# Designing a minibinder for a Planotetraspora PH domain-containing protein

Target sequence: MKQKLHDALITIATPLLNPGETPAATGRARVGKVSIARNAALAAASMLLSGGTVGVYAMNKAYYVLLTSERLLLLEPHWLTSRPTAKVLGDIPRPLLSIEDVKRSVMTSVTLSISGEDKGLLLKYPTFDREGAELLLKAFGVAPSLTN

Starting minibinder: LEEQLEALFDRHIAGFSDSDKEIIKSAMYPIIRELIERGYSDDDILDIVEEKLKDYIVDFVEENQ

Here is the predicted structure of the unmutated complex.
Amino acid sequence: MKQKLHDALITIATPLLNPGETPAATGRARVGKVSIARNAALAAASMLLSGGTVGVYAMNKAYYVLLTSERLLLLEPHWLTSRPTAKVLGDIPRPLLSIEDVKRSVMTSVTLSISGEDKGLLLKYPTFDREGAELLLKAFGVAPSLTN
Amino acid sequence: LEEQLEALFDRHIAGFSDSDKEIIKSAMYPIIRELIERGYSDDDILDIVEEKLKDYIVDFVEENQ
């Protein structure tokens, strides 16, 4: 992600962070929901207990993705300028997240599971922000691509 | 501004057909007009349009796969 946009995202997000909470990865990705097959039994339990921790009902729209020391934030881009805004559309505690799948093709697609949820997140990073995907993966201990 | 916008388009859509280039450029012009009407500087307009263009190209490529 362009340095100017990285700096803008950090600036707009900083007032939203808890004391001691630090940014770990920034990027811009299209966000979708995906079914996690092994979590089908959790879907039944989750529907009975509460609405879960995911507030984003993605329409394959681009969002600013900010992973912190404590959580994953999804922030809405401005409708005209596409610059970061403080409108939080997703707020998921980091301990609930696990990497389910990584596909490094034209786009870099990262599938995240959410503990206690039958649906996970699909983050599709365009080629121009592949670095954003790799920063996220590094934060979860996934090695960078060495292919070719 | 106009010369700088043309250079921006050339940088990002040089590999598309002339027909596809026209479609992509036509999608950007309403955005450019709105930014001009709202009084954004030339540097801001170029920066914003670059990000809009990159996002549009992603959508354009996905729709035509």
């Amino acid at each position: 992600m362009k340095q100017k946009l990285h700096d803008a995202l950090i600036t707009i997000a900083t007032p939203l962070l808890n004391p001691g909470e630090t940014p770990a990865a920034t990027g811009r990705a299209r966000v979708g929901k995906v079914s996690i097959a092994r979590n089908a039994a959790l879907a039944a339990a989750s529907m009975l207990l509460s609405g879960g921790t995911v507030g984003v009902y993605a329409m394959n729209k681009a969002y600013y993705v900010l992973l912190t020391s404590e959580r994953l934030l999804l922030l809405e881009p401005h409708w005209l300028t596409s610059r970061p805004t403080a409108k939080v559309l997703g707020d998921i505690p980091r301990p609930l997240l696990s990497i389910e799948d990584v596909k490094r093709s034209v786009m870099t697609s990262v599938t995240l599971s959410i503990s206690g949820e039958d649906k996970g997140l699909l983050l599709k990073y365009p080629t121009f922000d592949r670095e954003g995907a790799e920063l996220l993966l590094k934060a979860f201990g996934v090695a960078p691509s060495l292919t070719n | 501004l106009e010369e700088q916008l043309e250079a921006l388009f050339d940088r990002h859509i040089a590999g598309f057909s002339d027909s596809d280039k026209e479609i992509i450029k036509s999608a950007m012009y309403p955005i450019i007009r709105e930014l001009i009407e709202r009084g954004y500087s030339d540097d801001d307009i170029l920066d914003i349009v670059e990000e809009k263009l990159k996002d549009y190209i992603v959508d354009f490529v996905e729709e035509n796969q």

Nothing here is measured: every structure and every effect on binding is a model's prediction.

## Around the target's W79–R83 loop

Problem: What is the predicted binding verdict on the binder mutation R38W?

Solution: Unfavorable: much weaker binding than the reference, the best design so far (here, the starting one). R38, on binder helix 2, lies against target W79 and L80. With tryptophan, the binder cannot be placed reliably, perhaps because a rigid ring fits poorly where a flexible chain lay.

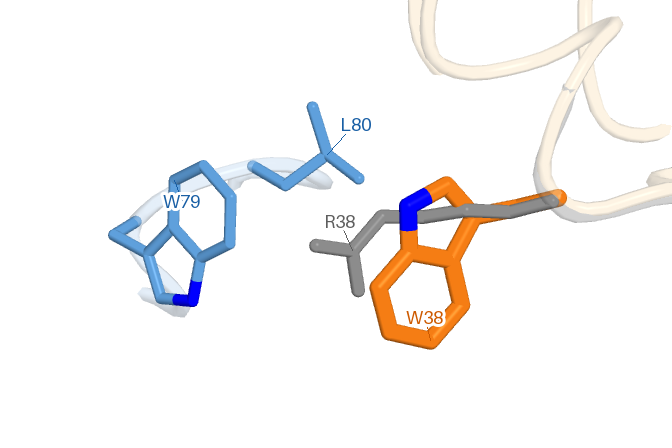
R38W, overlaid on the reference pose beside W79 and L80, with the old side chain gray, the new one orange and target residues blue. In every panel, a dashed line is a polar contact in that particular model; some don't hold up in repeat predictions, and the text doesn't count them.

Problem: How would you characterise the predicted outcome of E34F?

Solution: Greatly impaired binding. E34, also on helix 2, rests against target L80. Phenylalanine might seem a natural partner for leucine, yet the binding mode becomes uncertain, leaving no contacts to explain why.

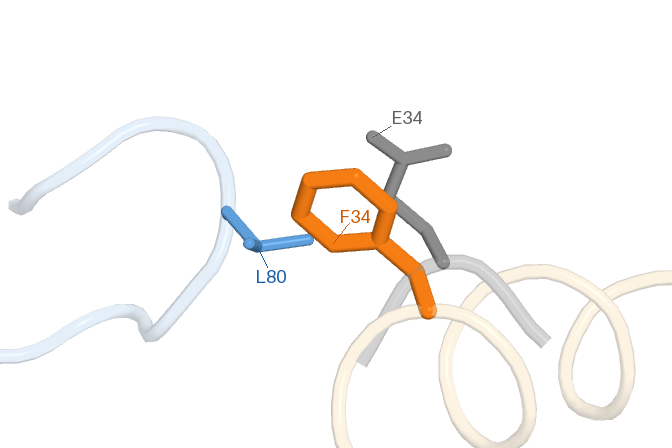
E34F beside target L80.

Problem: Can the D44W variant out-bind the reference in the model?

Solution: No, it falls short. D44, on helix 3, forms a salt bridge with target R83. Tryptophan cannot supply that charge, a likely cost, and no dependable pose emerges.

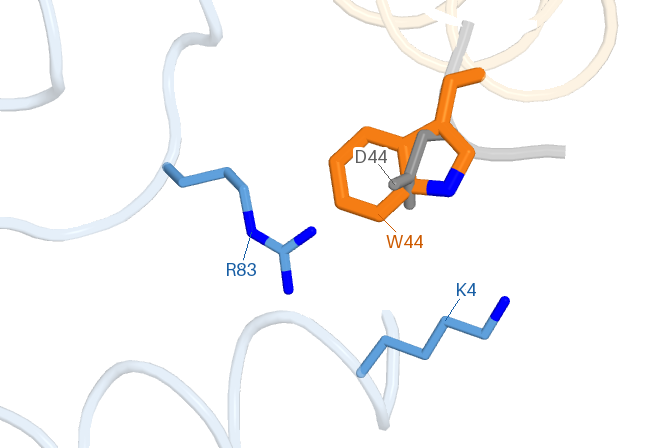
D44W with target K4 and R83.

Problem: Does R38E sacrifice predicted binding strength?

Solution: Yes, strength is sacrificed. The shorter glutamate loses target W79 and only grazes L80, suggesting that arginine's reach matters.

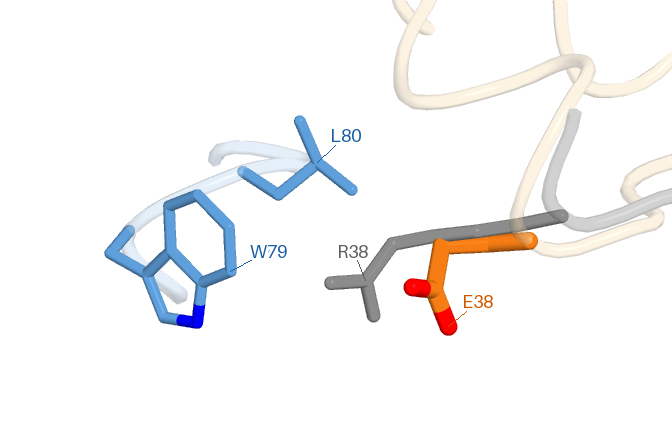
R38E with target W79 and L80.

Problem: Would the R38F variant be expected to bind less well than the reference?

Solution: Yes, less well. Phenylalanine keeps target L80 but misses W79. Arginine's long, flexible chain apparently spans the pair better than either a ring or an acid.

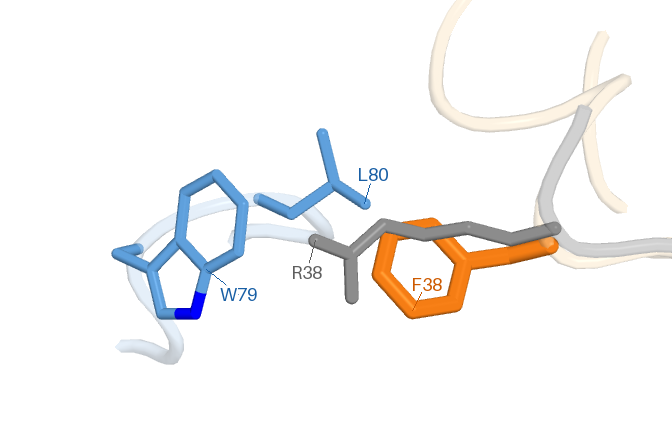
R38F with target W79 and L80.

Problem: Could you tell me whether R38N/Y40H/I48V improves predicted affinity?

Solution: No, it drops sharply. In the reference, R38 covers target W79 and L80, Y40 in the binder's loop touches target T81, and I48 on helix 3 meets target T81 and R83. All three replacements are smaller and may leave this loop poorly supported, but the pose is uncertain and no single mutation can be blamed.

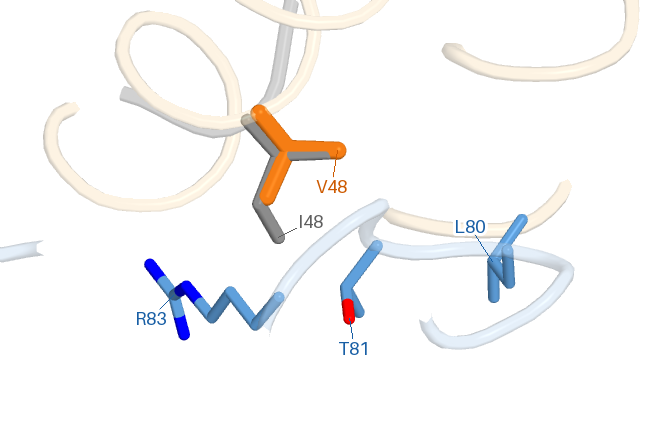
I48V with target L80, T81 and R83.

## Where helices 2 and 3 meet the target

Problem: What is the model's binding verdict on E51L/K54Q/E62M?

Solution: Favorable: stronger binding, so this variant becomes the reference. On helix 3, L51 gives up a salt bridge to target R28, keeps L5 and adds S82 and R83. Q54 touches target F128, as lysine did. M62 trades a salt bridge with target K124 for nonpolar contact with M59 and M107. Binder V58 also gains target P126 and F128. Hydrophobic packing plausibly outweighs the lost charge pairs, though the credit belongs to the set.

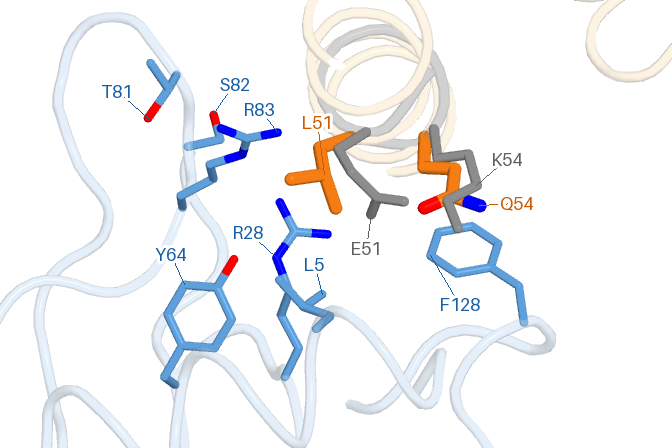
E51L and K54Q with target L5, R28, S82, R83 and F128.

Problem: How would you characterise computed binding after L35K?

Solution: Impaired. L35, on helix 2, sits against target L80. Lysine keeps that contact and adds a hydrogen bond to the L80 backbone, but binder E34 loses its own touch on L80. The new bond may not repay putting a charge in a greasy spot.

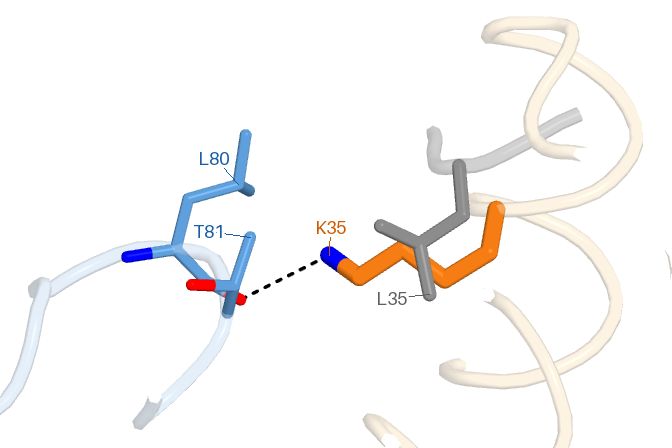
L35K with target L80 and T81.

Problem: Is the K52A variant predicted to out-bind the reference?

Solution: No, it falls short. K52 reaches from helix 3 to hydrogen-bond with target S82 and the backbone of W79 and L80, while lying against T81 and S82. Alanine makes no lasting contact, so lysine probably anchors this loop.

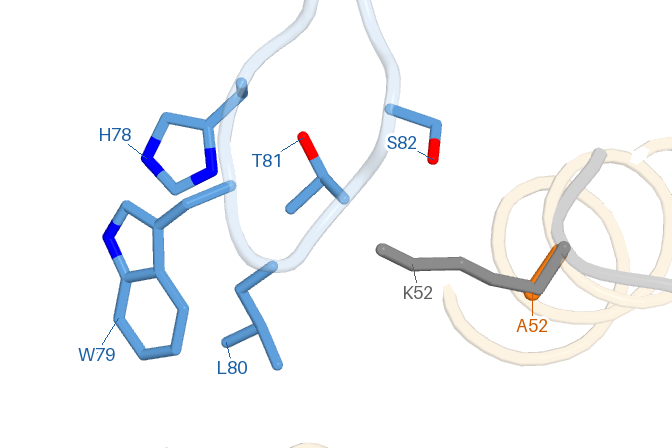
K52A with target H78 through S82.

Problem: Does E50N/L51Y/M62F sacrifice binding strength in the model?

Solution: Yes, a great deal, and no trustworthy pose remains. N50 cannot form E50's salt bridge with target K2. Rings replace L51, beside target L5, S82 and R83, and M62, beside target M59 and M107. Lost charge or crowding could be responsible; this variant cannot separate them.

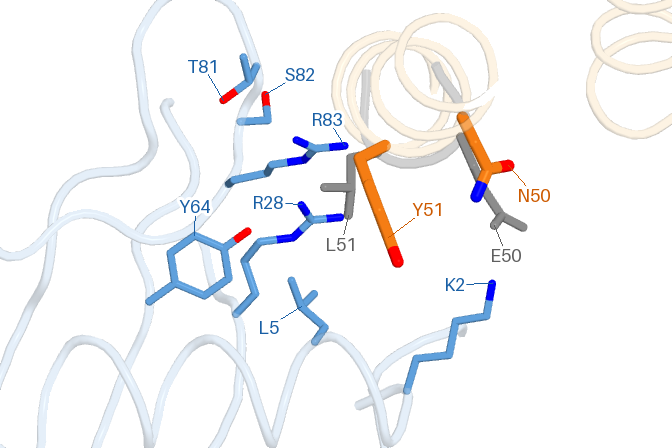
L51Y and E50N with target K2, L5, R28, S82 and R83.

Problem: Would L35V/I48S/K52N be expected to bind less well than the reference?

Solution: Yes, less well. V35 still touches target L80, while S48 keeps T81 but loses R83. N52 retains hydrogen bonds to target L80 and S82, without lysine's packing or its bond to W79. Binder L51 gains a backbone hydrogen bond to target R28, but R38 loses target L80 and D44 loses its bridge to target R83. Together, the shorter side chains seem to loosen the hold on the loop.

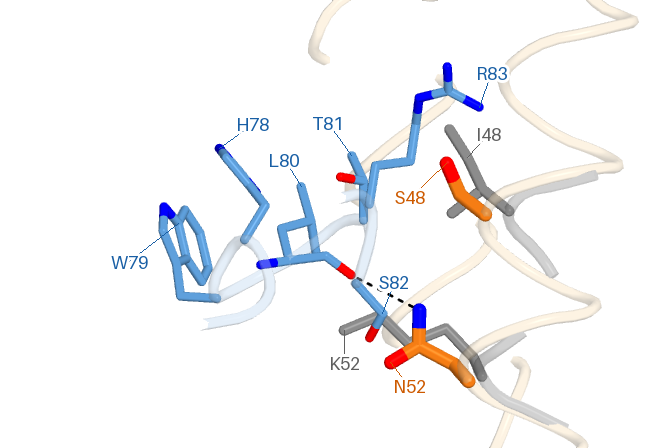
K52N and I48S with target H78 through R83.

## Along helix 3

Problem: Could you tell me whether V58T improves computed affinity?

Solution: Yes, it improves, and T58 joins the reference. Valine touches target R30, M107, P126 and F128; threonine keeps only the first two. Binder V61 gains target M107 and M62 gains target R30, while K52 loses target T81. A similarly sized but more polar side chain may let the helix settle better beside R30.

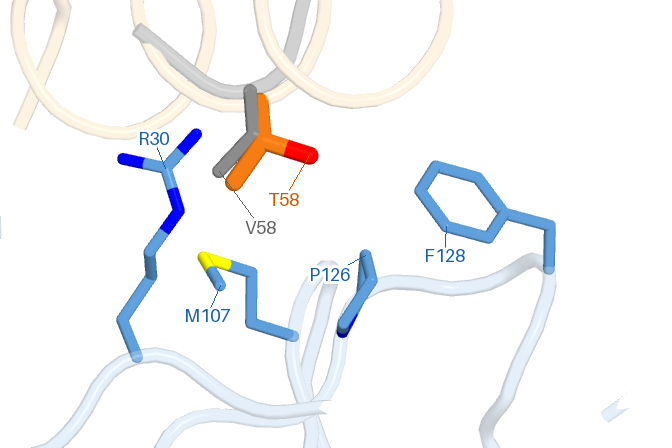
V58T with target R30, M107, P126 and F128.

Problem: What is the predicted binding verdict on Q54S?

Solution: Unfavorable: weaker binding. Serine still touches target F128, but packing disappears between binder D44 and target R83, V61 and target M107, and M62 and target R30. Glutamine may help seat the whole helix.

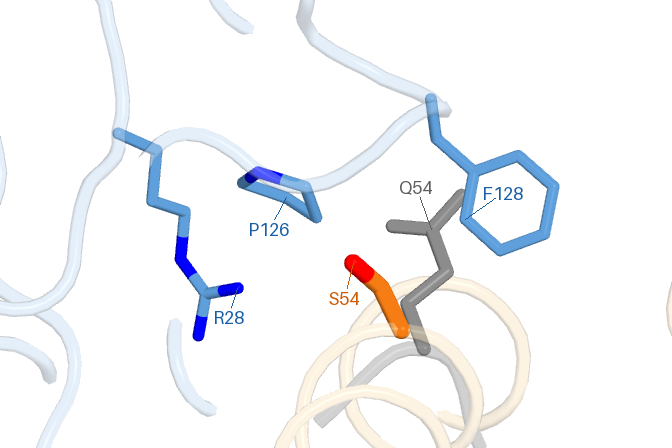
Q54S with target R28, P126 and F128.

Problem: How would you characterise the modelled outcome of L51D?

Solution: Severely impaired binding. Aspartate forms a salt bridge with target K2 but abandons leucine's contacts with L5, R28, S82 and R83. Binder K52 picks up packing with target L80, while D44 loses packing with target R83. Despite the positive charges nearby, this position appears to need nonpolar bulk.

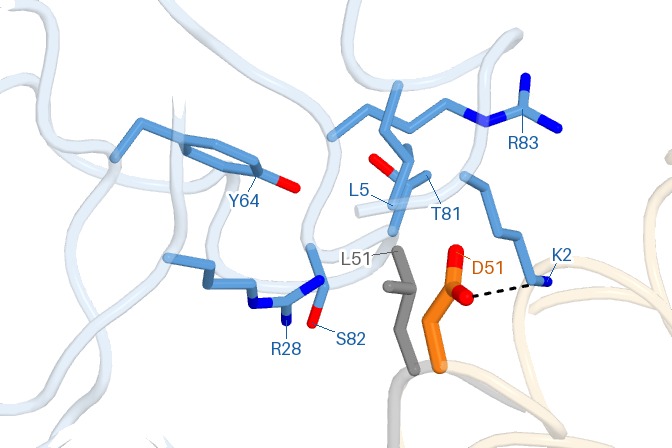
L51D with target K2, L5, R28, S82 and R83.

Problem: Can D44Q/Q54Y/T58Y out-bind the reference in the model?

Solution: No, it falls far short. Q44 loses both packing and the salt bridge with target R83. Y54 keeps target F128 and Y58 keeps target R30 and M107, but neither gains a partner. Binder I48, V61 and M62 lose target R83, M107 and R30, respectively. The rings may prop the helix away, though their effect cannot be separated from the lost charge.

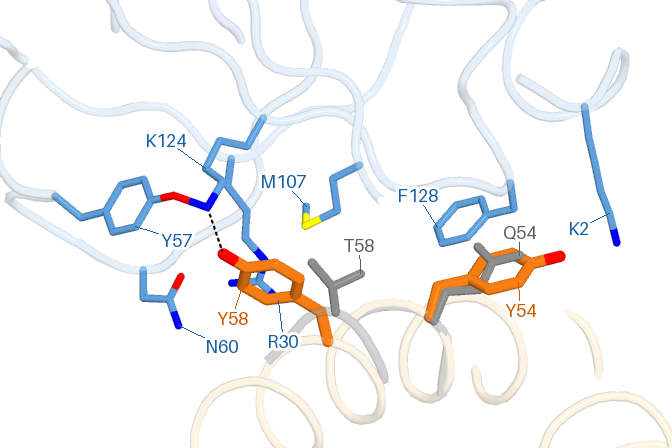
T58Y and Q54Y with target R30, M107, K124 and F128.

## Helix 1

Problem: Does H12Y sacrifice predicted binding strength?

Solution: No, strength improves, and Y12 is kept. H12, on helix 1, has no lasting target contact, whereas tyrosine reaches target F128. Binder I57 also meets F128, and T58 gains target P126. Enclosing the aromatic F128 plausibly outweighs L51 losing target R83 and binder R11 approaching the like-charged target K2.

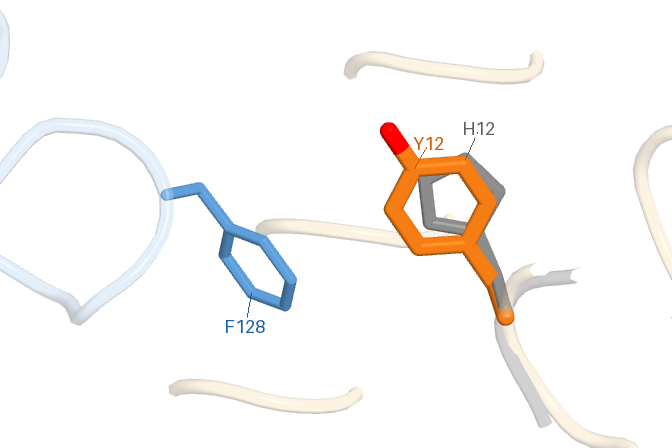
H12Y beside target F128.

## What this target wants

The best design carries H12Y/E51L/K54Q/V58T/E62M. It has a confidently modelled interface and is predicted to bind far better than the starting design.

Final sequence: LEEQLEALFDRYIAGFSDSDKEIIKSAMYPIIRELIERGYSDDDILDIVELKLQDYITDFVMENQ

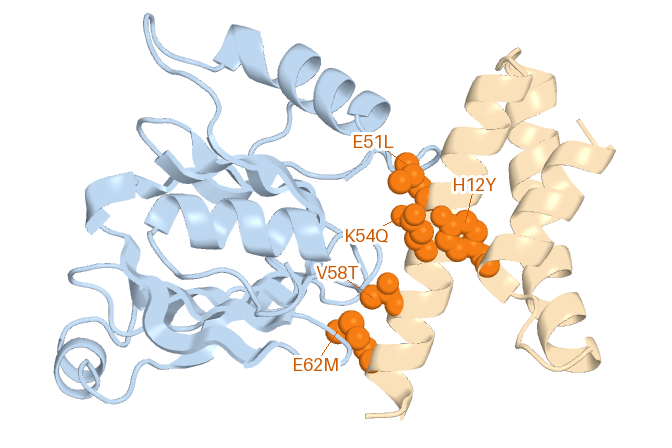
The final complex, with the target pale blue, the binder pale orange and side chains that differ from the start as orange spheres.

At the target's W79–R83 loop, the predictions favor long, flexible R38, nonpolar L35, hydrogen-bonding K52 and acidic D44. E34 is preferred over phenylalanine. Y40 and I48 also support the loop, though neither is tested alone.

At target L5 and R28, they favor a medium-sized hydrophobic residue, L51. Around target F128, they favor aromatic Y12 and glutamine rather than serine at 54. Near target R30 and M107, small, polar T58 is preferred, with M62 as part of a successful combination. Binder acids D47, E50, D55 and D59 pair with the target's positive charges, although their individual value is untested.

The predictions argue against rings at binder positions 34, 38 and 44, lysine at 35, aspartate at 51, and trimming 52 or 54. Rings at 51, 54, 58 and 62 fare poorly too, but only in combinations. A new salt bridge or hydrogen bond is not expected to help reliably when it costs existing packing.